Designing a nanobody against a PadR-family protein

How do we get a protein to hold on to a surface that is partly oily and partly polar? Our target is a transcription regulator PadR N-terminal domain-containing protein from Candidatus Bathyarchaeota. Its helices offer tyrosine rings among small, mostly nonpolar residues, while the neighboring strands and loop bring positive charges and hydrogen-bonding groups. A binder has to cover the former and compensate the latter for any water it displaces.

Here is the target: MENKFVRQIRRRLVKNFLDTIFLSELKKNQPQSAYALMNLVHRKFGFLISAGTVYALLYSMERKELVKGEISENKRIYRLTKKGKETIDIILKTKEEILQYAKTVF

And here is our starting nanobody, 118 residues long: EVQLVESGGGLVQPGGSLRLSCAASGYTSSIDLRGWYRQAPGKGREFVAAILSGGGTFYADSVKGRFTISRDNSKNTVYLQMNSLRAEDTAVYYCAAETFAGGGYIYWGQGTQVTVSS

In silico complex, binder last:
């Protein structure tokens, strides 16, 4: 079983990169609802993120022009904007460099 | 199911104020987000403001600083206080209730007309 402190660190990592996680998942499969994105986080990482957290993040990301929310069949769904796509593409291209930085921290 | 009823629309002069109300009934415990959208003639439905069940609020840039969303949980009612109204605020205003468990399903009110005209 995973140590309590390691589980806490893993949760912090997921929560602090949740915007990047959402961008990455939308790149793979869009459009998606807030509920679909929350379920993905739960399936992939084992954490339940509150509805409030997911909505707050998606609304913030929309104000930053990274995603666009639209209404379809009485649901609010999200797609990447051009800026959102460019952002996640840069992050994915530099993933190995980012990992090397993390090794220097500890 | 959730039913939403708006009220408070009307005709007002530029610079004036109106307060919209949206009463919810039915299975309201499932609502995670309440909000207001608007639709001007010939345009799509546009986001105005929203409030989370936990109290966090969001505004479209076009209304920030002029409009305030608030709620009264004892009455299952959400309000939109609209100050410093402009001609471009003229639209049908719809309240919305979003349920997270339904995949973000949105319930809509019937709409209330707001007309800003000198």
């Amino acid at each position: 079983m995973e140590n309590k402190f390691v589980r806490q660190i893993r949760r912090r990592l997921v929560k602090n990169f949740l915007d990047t996680i959402f961008l990455s998942e939308l790149k793979k499969n869009q459009p998606q609802s807030a509920y679909a994105l929350m379920n993905l986080v739960h399936r992939k990482f084992g954490f339940l993120i509150s509805a409030g957290t997911v909505y707050a993040l998606l609304y913030s990301m929309e104000r930053k022009e990274l995603v666009k929310g639209e209404i379809s069949e009485n649901k609010r769904i999200y797609r990447l904007t051009k800026k959102g796509k460019e952002t996640i593409d840069i992050i994915l291209k530099t993933k190995e460099e980012i990992l090397q930085y993390a090794k220097t921290v500890f | 199911e959730v039913q939403l009823v708006e009220s408070g629309g009307g005709l007002v002069q530029p610079g004036g104020s109106l307060r919209l109300s949206c009463a919810a009934s039915g299975y309201t415990s499932s609502i995670d987000l309440r909000g207001w959208y608007r639709q001007a003639p010939g345009k799509g439905r546009e986001f105005v403001a929203a409030i989370l069940s936990g109290g966090g609020t969001f505004y479209a840039d076009s209304v920030k600083g002029r409009f305030t969303i608030s709620r009264d949980n004892s009455k299952n009612t959400v309000y939109l206080q609209m100050n410093s109204l402009r001609a471009e605020d003229t639209a049908v205003y719809y309240c919305a209730a979003e349920t997270f468990a339904g995949g973000g399903y949105i319930y809509w009110g019937q709409g209330t007309q707001v007309t800003v005209s000198s």

Numbering runs sequentially along each chain, without an antibody scheme. All the structures and outcomes we discuss are predictions from a structural model, plausible but unverified by experiment.

At the outset, binder L33, L52 and F100, one from each of the three CDR loops, gather around target Y55, while binder Y105, I106 and W108 meet the region around target N74. In each round, a script makes one mutation in the working design, meaning the best design so far.

1. We begin with F to Y at position 58, which likely leaves complex formation unaffected. This CDR2 ring rests against target A56 and Y59. Tyrosine keeps both contacts and adds a hydrogen bond to the backbone of A56. A new hydrogen bond often just replaces one to water, which may be why it earns nothing here. We keep F58.

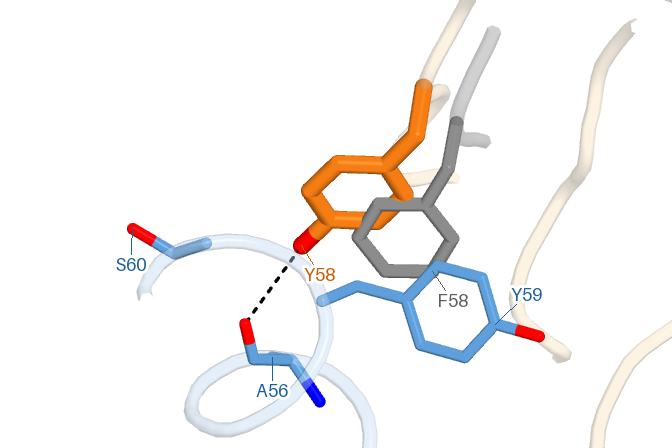
F to Y at binder position 58, with the old side chain gray, the new one orange, and target A56, Y59 and S60 blue. Only one of the repeated predictions is pictured each time, with dashes for its possible hydrogen bonds; the text goes by what most predictions agree on, which may be fewer bonds.

2. Relative to the working design, F to Y at position 100 seems to leave predicted binding unchanged. In CDR3, F100 nestles among target A34, Y35, M38, A51, V54 and Y55. Tyrosine gives up A34, V54 and Y55 but hydrogen-bonds to target N39, so perhaps the polar gain offsets the lost packing. F100 stays.

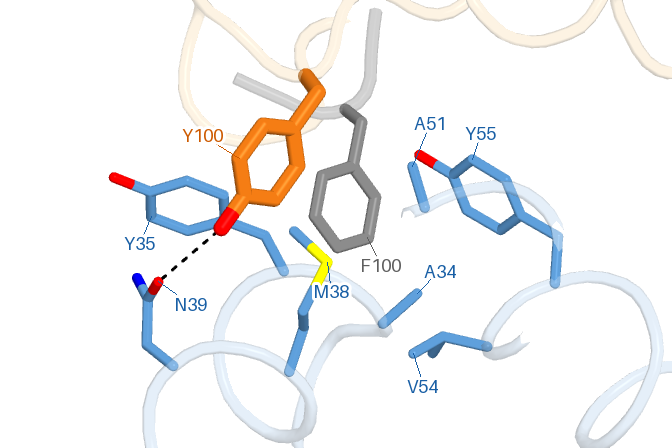
F to Y at binder position 100, among target A34, Y35, M38, N39, A51, V54 and Y55.

3. With L to Q at position 52, the interface is predicted to bind worse. This CDR2 leucine lies against target G52 and Y55. Glutamine still touches G52 and hydrogen-bonds to its backbone, but lets go of Y55. A polar amide seems a poor substitute for a branched hydrocarbon here. Binder K64 also comes near the similarly charged target R63, though that happens in round 2 without a net penalty. We keep L52.

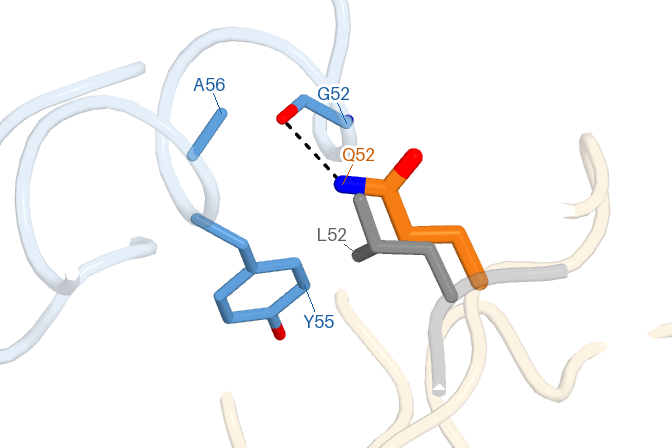
L to Q at binder position 52, beside target G52, Y55 and A56.

4. The variant with G to Q at position 104 shows a predicted loss of affinity. This CDR3 glycine makes a backbone-to-backbone hydrogen bond with target R76. Glutamine loses that bond, instead hydrogen-bonding to target S33 and the backbone of Y35, and leaning on Y35. The new contacts apparently do not repay the disturbance to the loop, and G104 stays.

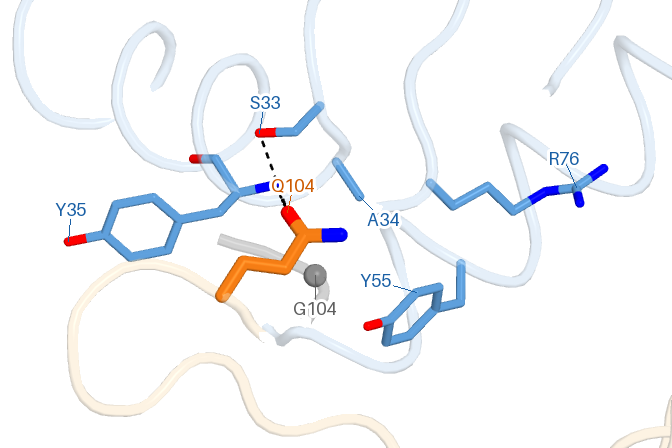
G to Q at binder position 104, with target S33, Y35 and R76.

5. If we give the binder D to V at position 32, it will likely bind no differently. The CDR1 aspartate touches target A51, whereas valine touches Y55, and binder E98 picks up a hydrogen bond to target Y59. Trading charge for hydrocarbon brings no evident advantage, so we retain D32.

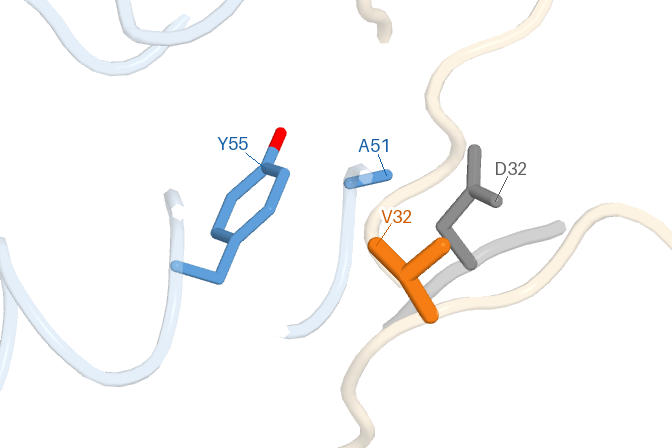
D to V at binder position 32, near target A51 and Y55.

6. Against the working design, G to E at position 102 keeps predicted affinity at baseline. This CDR3 glycine only grazes target K75, and glutamate finds no lasting partner. A salt bridge appears between binder E98 and target R76, without an overall benefit. The mutation is set aside.

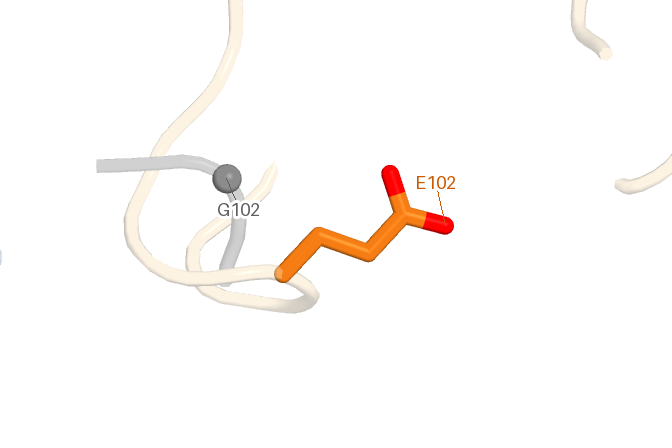
G to E at binder position 102, with no target residue close enough to draw.

7. G to R at position 102 likely favors complex formation. The glycine's glancing contact with target K75 goes, and arginine makes no stable contact of its own. Elsewhere, binder K64 approaches target R63, hardly an attraction. So the contacts do not explain the gain, although an effect on the shape of the loop is conceivable. We carry R102 forward in the working design.

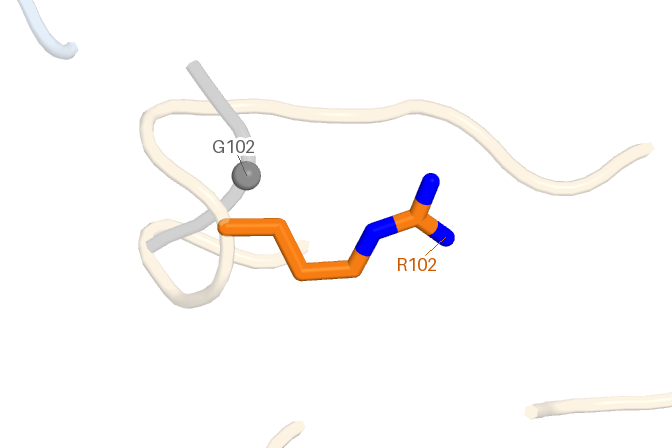
G to R at binder position 102, with no target residue within drawing range.

8. Relative to this new working design, L to F at position 33 is predicted to strongly disfavor complex formation. The CDR1 leucine sits against target Y55. With phenylalanine, the binder cannot be placed reliably on the target, so we have no new contacts to read. One possibility is that the larger, rigid ring simply does not fit. We keep L33.

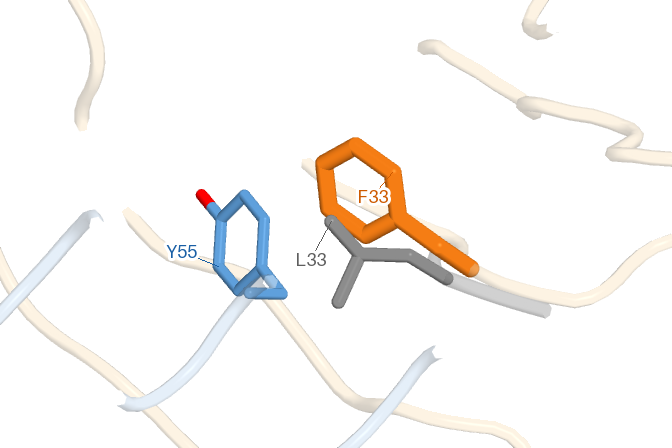
L to F at binder position 33, next to target Y55.

9. For L to M at position 52, the modelled interface binds worse. Like glutamine, methionine keeps target G52 and loses Y55. Binder D32 also parts from target A51, and binder F100 from target V54. A polar and a nonpolar replacement both fall short, which suggests that leucine's compact, branched shape matters. L52 remains.

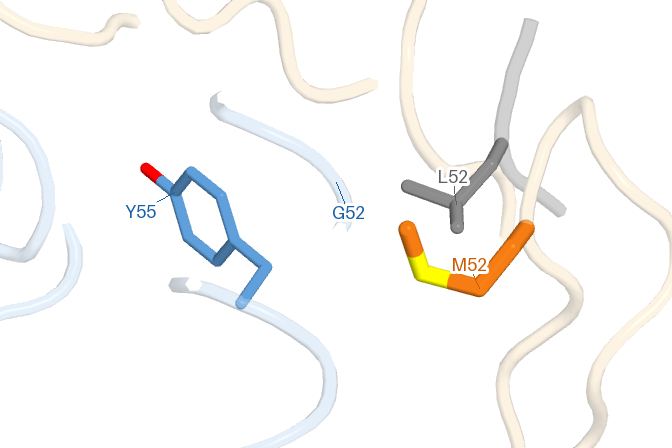
L to M at binder position 52, beside target G52 and Y55.

10. D to F at position 32 comes out level in predicted affinity. The ring touches target A51, just as aspartate does. Binder L52 and E98 both lose hold of target Y55, while E98 gains a salt bridge to target R76. These shifts may cancel, so losing the contact between L52 and Y55 is not always decisive. We stay with D32.

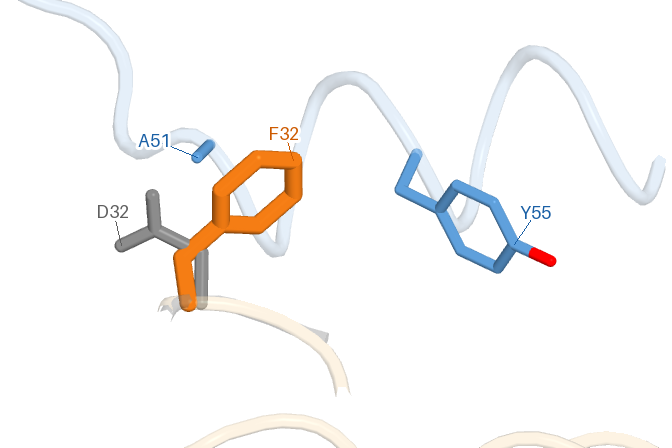
D to F at binder position 32, near target A51 and Y55.

11. Given Y to W at position 59, the binder will likely hold the target about as well as before. This CDR2 residue uses its backbone to hydrogen-bond to the target's own Y59. With tryptophan, the partner becomes target R63, and the backbone of binder G103 gains a bond to target K75. The bigger ring adds no packing, and we keep tyrosine.

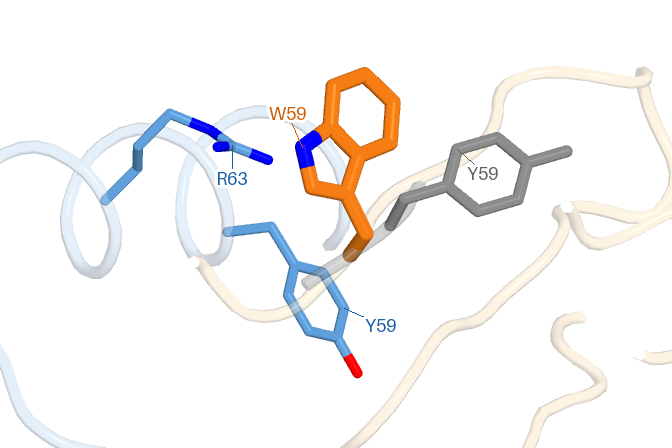
Y to W at binder position 59, with target Y59 and R63.

12. With the working design now carrying R102, Y replacing F at position 100 lowers predicted affinity. As in round 2, tyrosine loses target A34, V54 and Y55, but this time there is no hydrogen bond to N39. Binder A50 gains contact with target Y59, while binder D32 loses A51. The lost packing plausibly goes uncompensated here, a reminder that one mutation can fare differently in different backgrounds. We discard it.

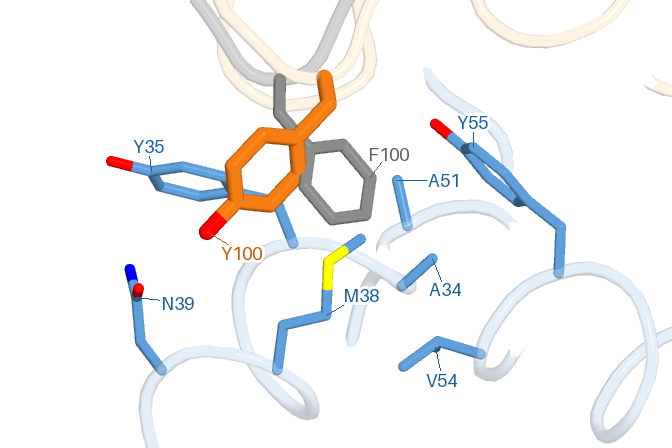
F to Y at binder position 100, surrounded by target A34, Y35, M38, N39, A51, V54 and Y55.

13. Y to D at position 59 likely has no real effect on complex formation. The backbone hydrogen bond to target Y59 disappears, and aspartate only brushes target R63, forming no salt bridge despite the opposite charges. That backbone bond seems dispensable. The working design is unchanged.

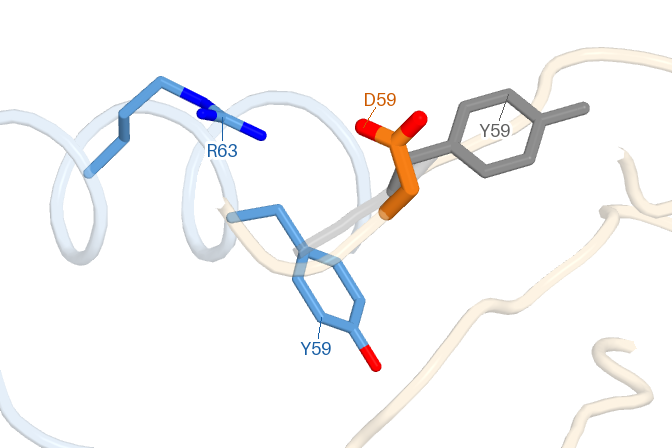
Y to D at binder position 59, near target Y59 and R63.

14. Compared with the working design, Y to K at position 59 appears to leave predicted binding where it is. Lysine preserves the backbone bond to target Y59 and adds nothing through its side chain. Either sign of charge seems acceptable here, and tyrosine stays.

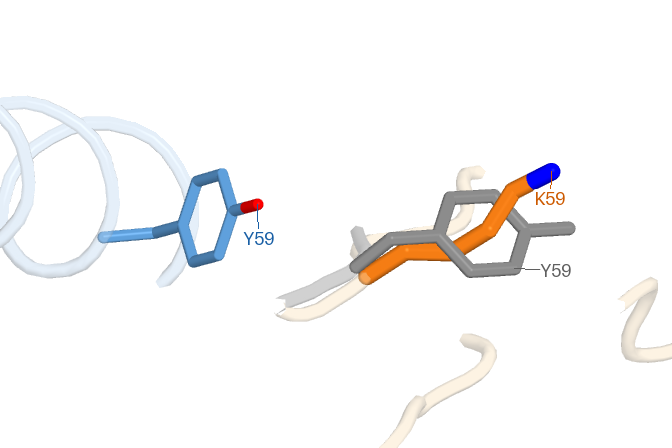
Y to K at binder position 59, beside target Y59.

15. For G to E at position 104, the computed interface binds no differently. Glycine now only skims target Y35 and K75. Glutamate presses against both, and hydrogen-bonds to target S33 and the Y35 backbone. Meanwhile binder L52 reaches target A56, and binder E98 moves its hydrogen bond from target Y55 to Y59. On the other side, binder I106 loses target R76, and binder W108 its bond to target N74. Gains and losses may balance, and unlike in round 4, glycine has no backbone bond to R76 to forfeit. We keep G104.

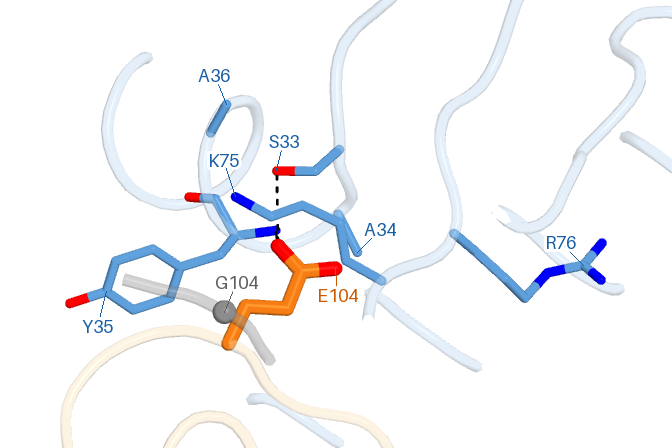
G to E at binder position 104, with target S33, Y35, K75 and R76.

16. Y to M at position 59 gives parity in predicted affinity. Methionine, like tyrosine, bonds to target Y59 through its backbone. Aromatic, acidic, basic and aliphatic residues all fare alike, so this side chain probably contributes little to the interface. We leave it as tyrosine.

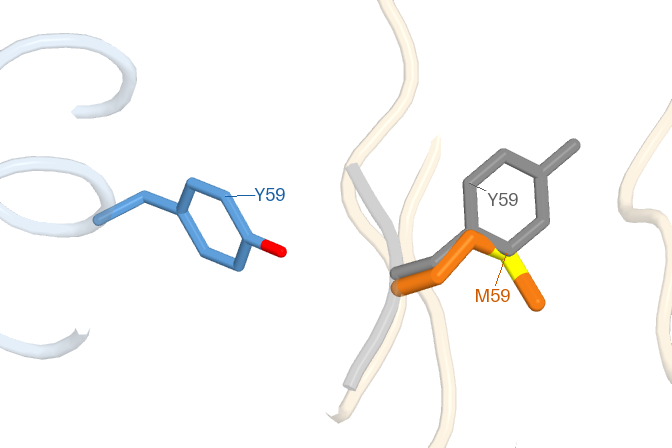
Y to M at binder position 59, next to target Y59.

17. If the binder receives E to S at position 98, we expect it to bind much the same. This CDR3 glutamate both lies against target Y55 and hydrogen-bonds to it, while serine keeps just the hydrogen bond. The backbone of binder G103 gains a bond to target K75, and binder F100 slips away from target V54. Neither glutamate's length nor its charge seems essential, but with nothing gained, E98 stays.

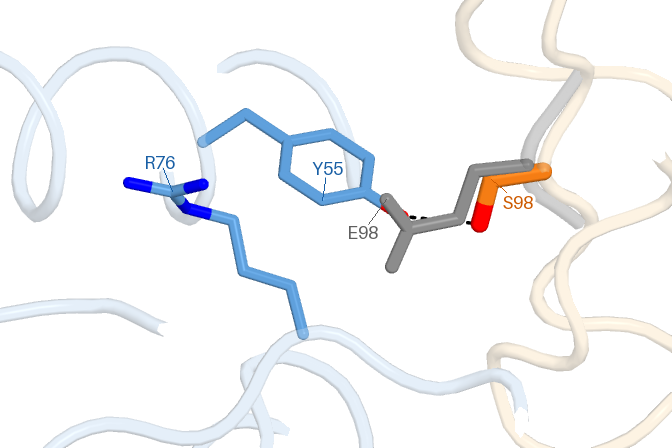
E to S at binder position 98, with target Y55 and R76.

18. Taking the working design as our baseline, F to M at position 100 raises predicted affinity. Methionine touches the same target residues as phenylalanine: A34, Y35, M38, A51, V54 and Y55. Further off, binder Y37 gains a hydrogen bond to target Y59, binder A50 meets that same tyrosine, and binder F47 reaches target R63. Binder K64 moves away from R63, and binder E98 loses its bond to target Y55. A flexible nonpolar chain may fill the pocket while letting the rest of the binder settle more comfortably. We adopt M100.

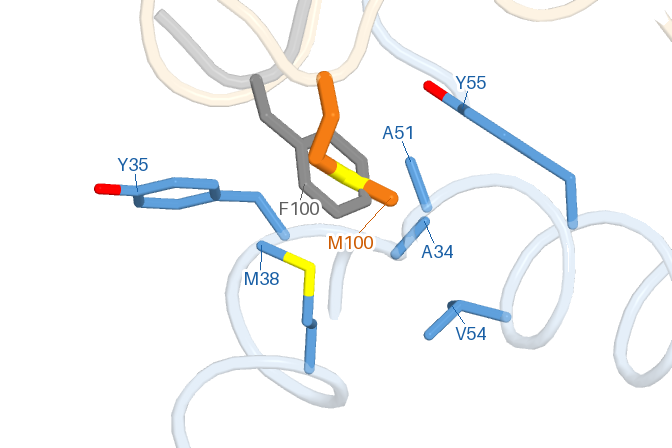
F to M at binder position 100, among target A34, Y35, M38, A51, V54 and Y55.

Our best design therefore combines G to R at position 102 with F to M at position 100. It is predicted to bind far better than the starting nanobody, with moderate confidence in the modelled interface.

Here is its sequence: EVQLVESGGGLVQPGGSLRLSCAASGYTSSIDLRGWYRQAPGKGREFVAAILSGGGTFYADSVKGRFTISRDNSKNTVYLQMNSLRAEDTAVYYCAAETMARGGYIYWGQGTQVTVSS

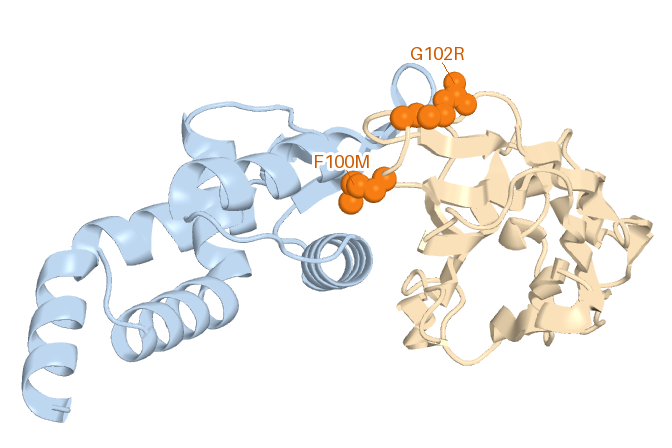
The whole final complex, with the target pale blue, the binder pale orange, and the changed side chains M100 and R102 as orange spheres.

So what does this target want? The predictions favor a nonpolar side chain at binder position 100 that reaches the whole pocket, including target A34, V54 and Y55. Methionine does best of those tried, while tyrosine at most matches phenylalanine. They also favor leucine at binder positions 33 and 52, against target Y55, and arginine at 102, for reasons the contacts leave open.

Around this core, binder Y37, F47, A50 and F58 surround target Y59, while Y105, I106 and W108 hold the stretch from target I71 to R76 through packing and hydrogen bonds. Of these, only position 58 is varied, so the case for their mostly aromatic, nonpolar side chains rests on the modelled structure. Binder positions 32, 58, 59 and 98 tolerate the replacements tried without benefiting.

The predictions advise against phenylalanine at binder position 33, glutamine or methionine at 52, and glutamine at 104, where glycine is never bettered. Above all, they favor keeping well-fitted nonpolar packing against the target's helices over trading it for an extra hydrogen bond.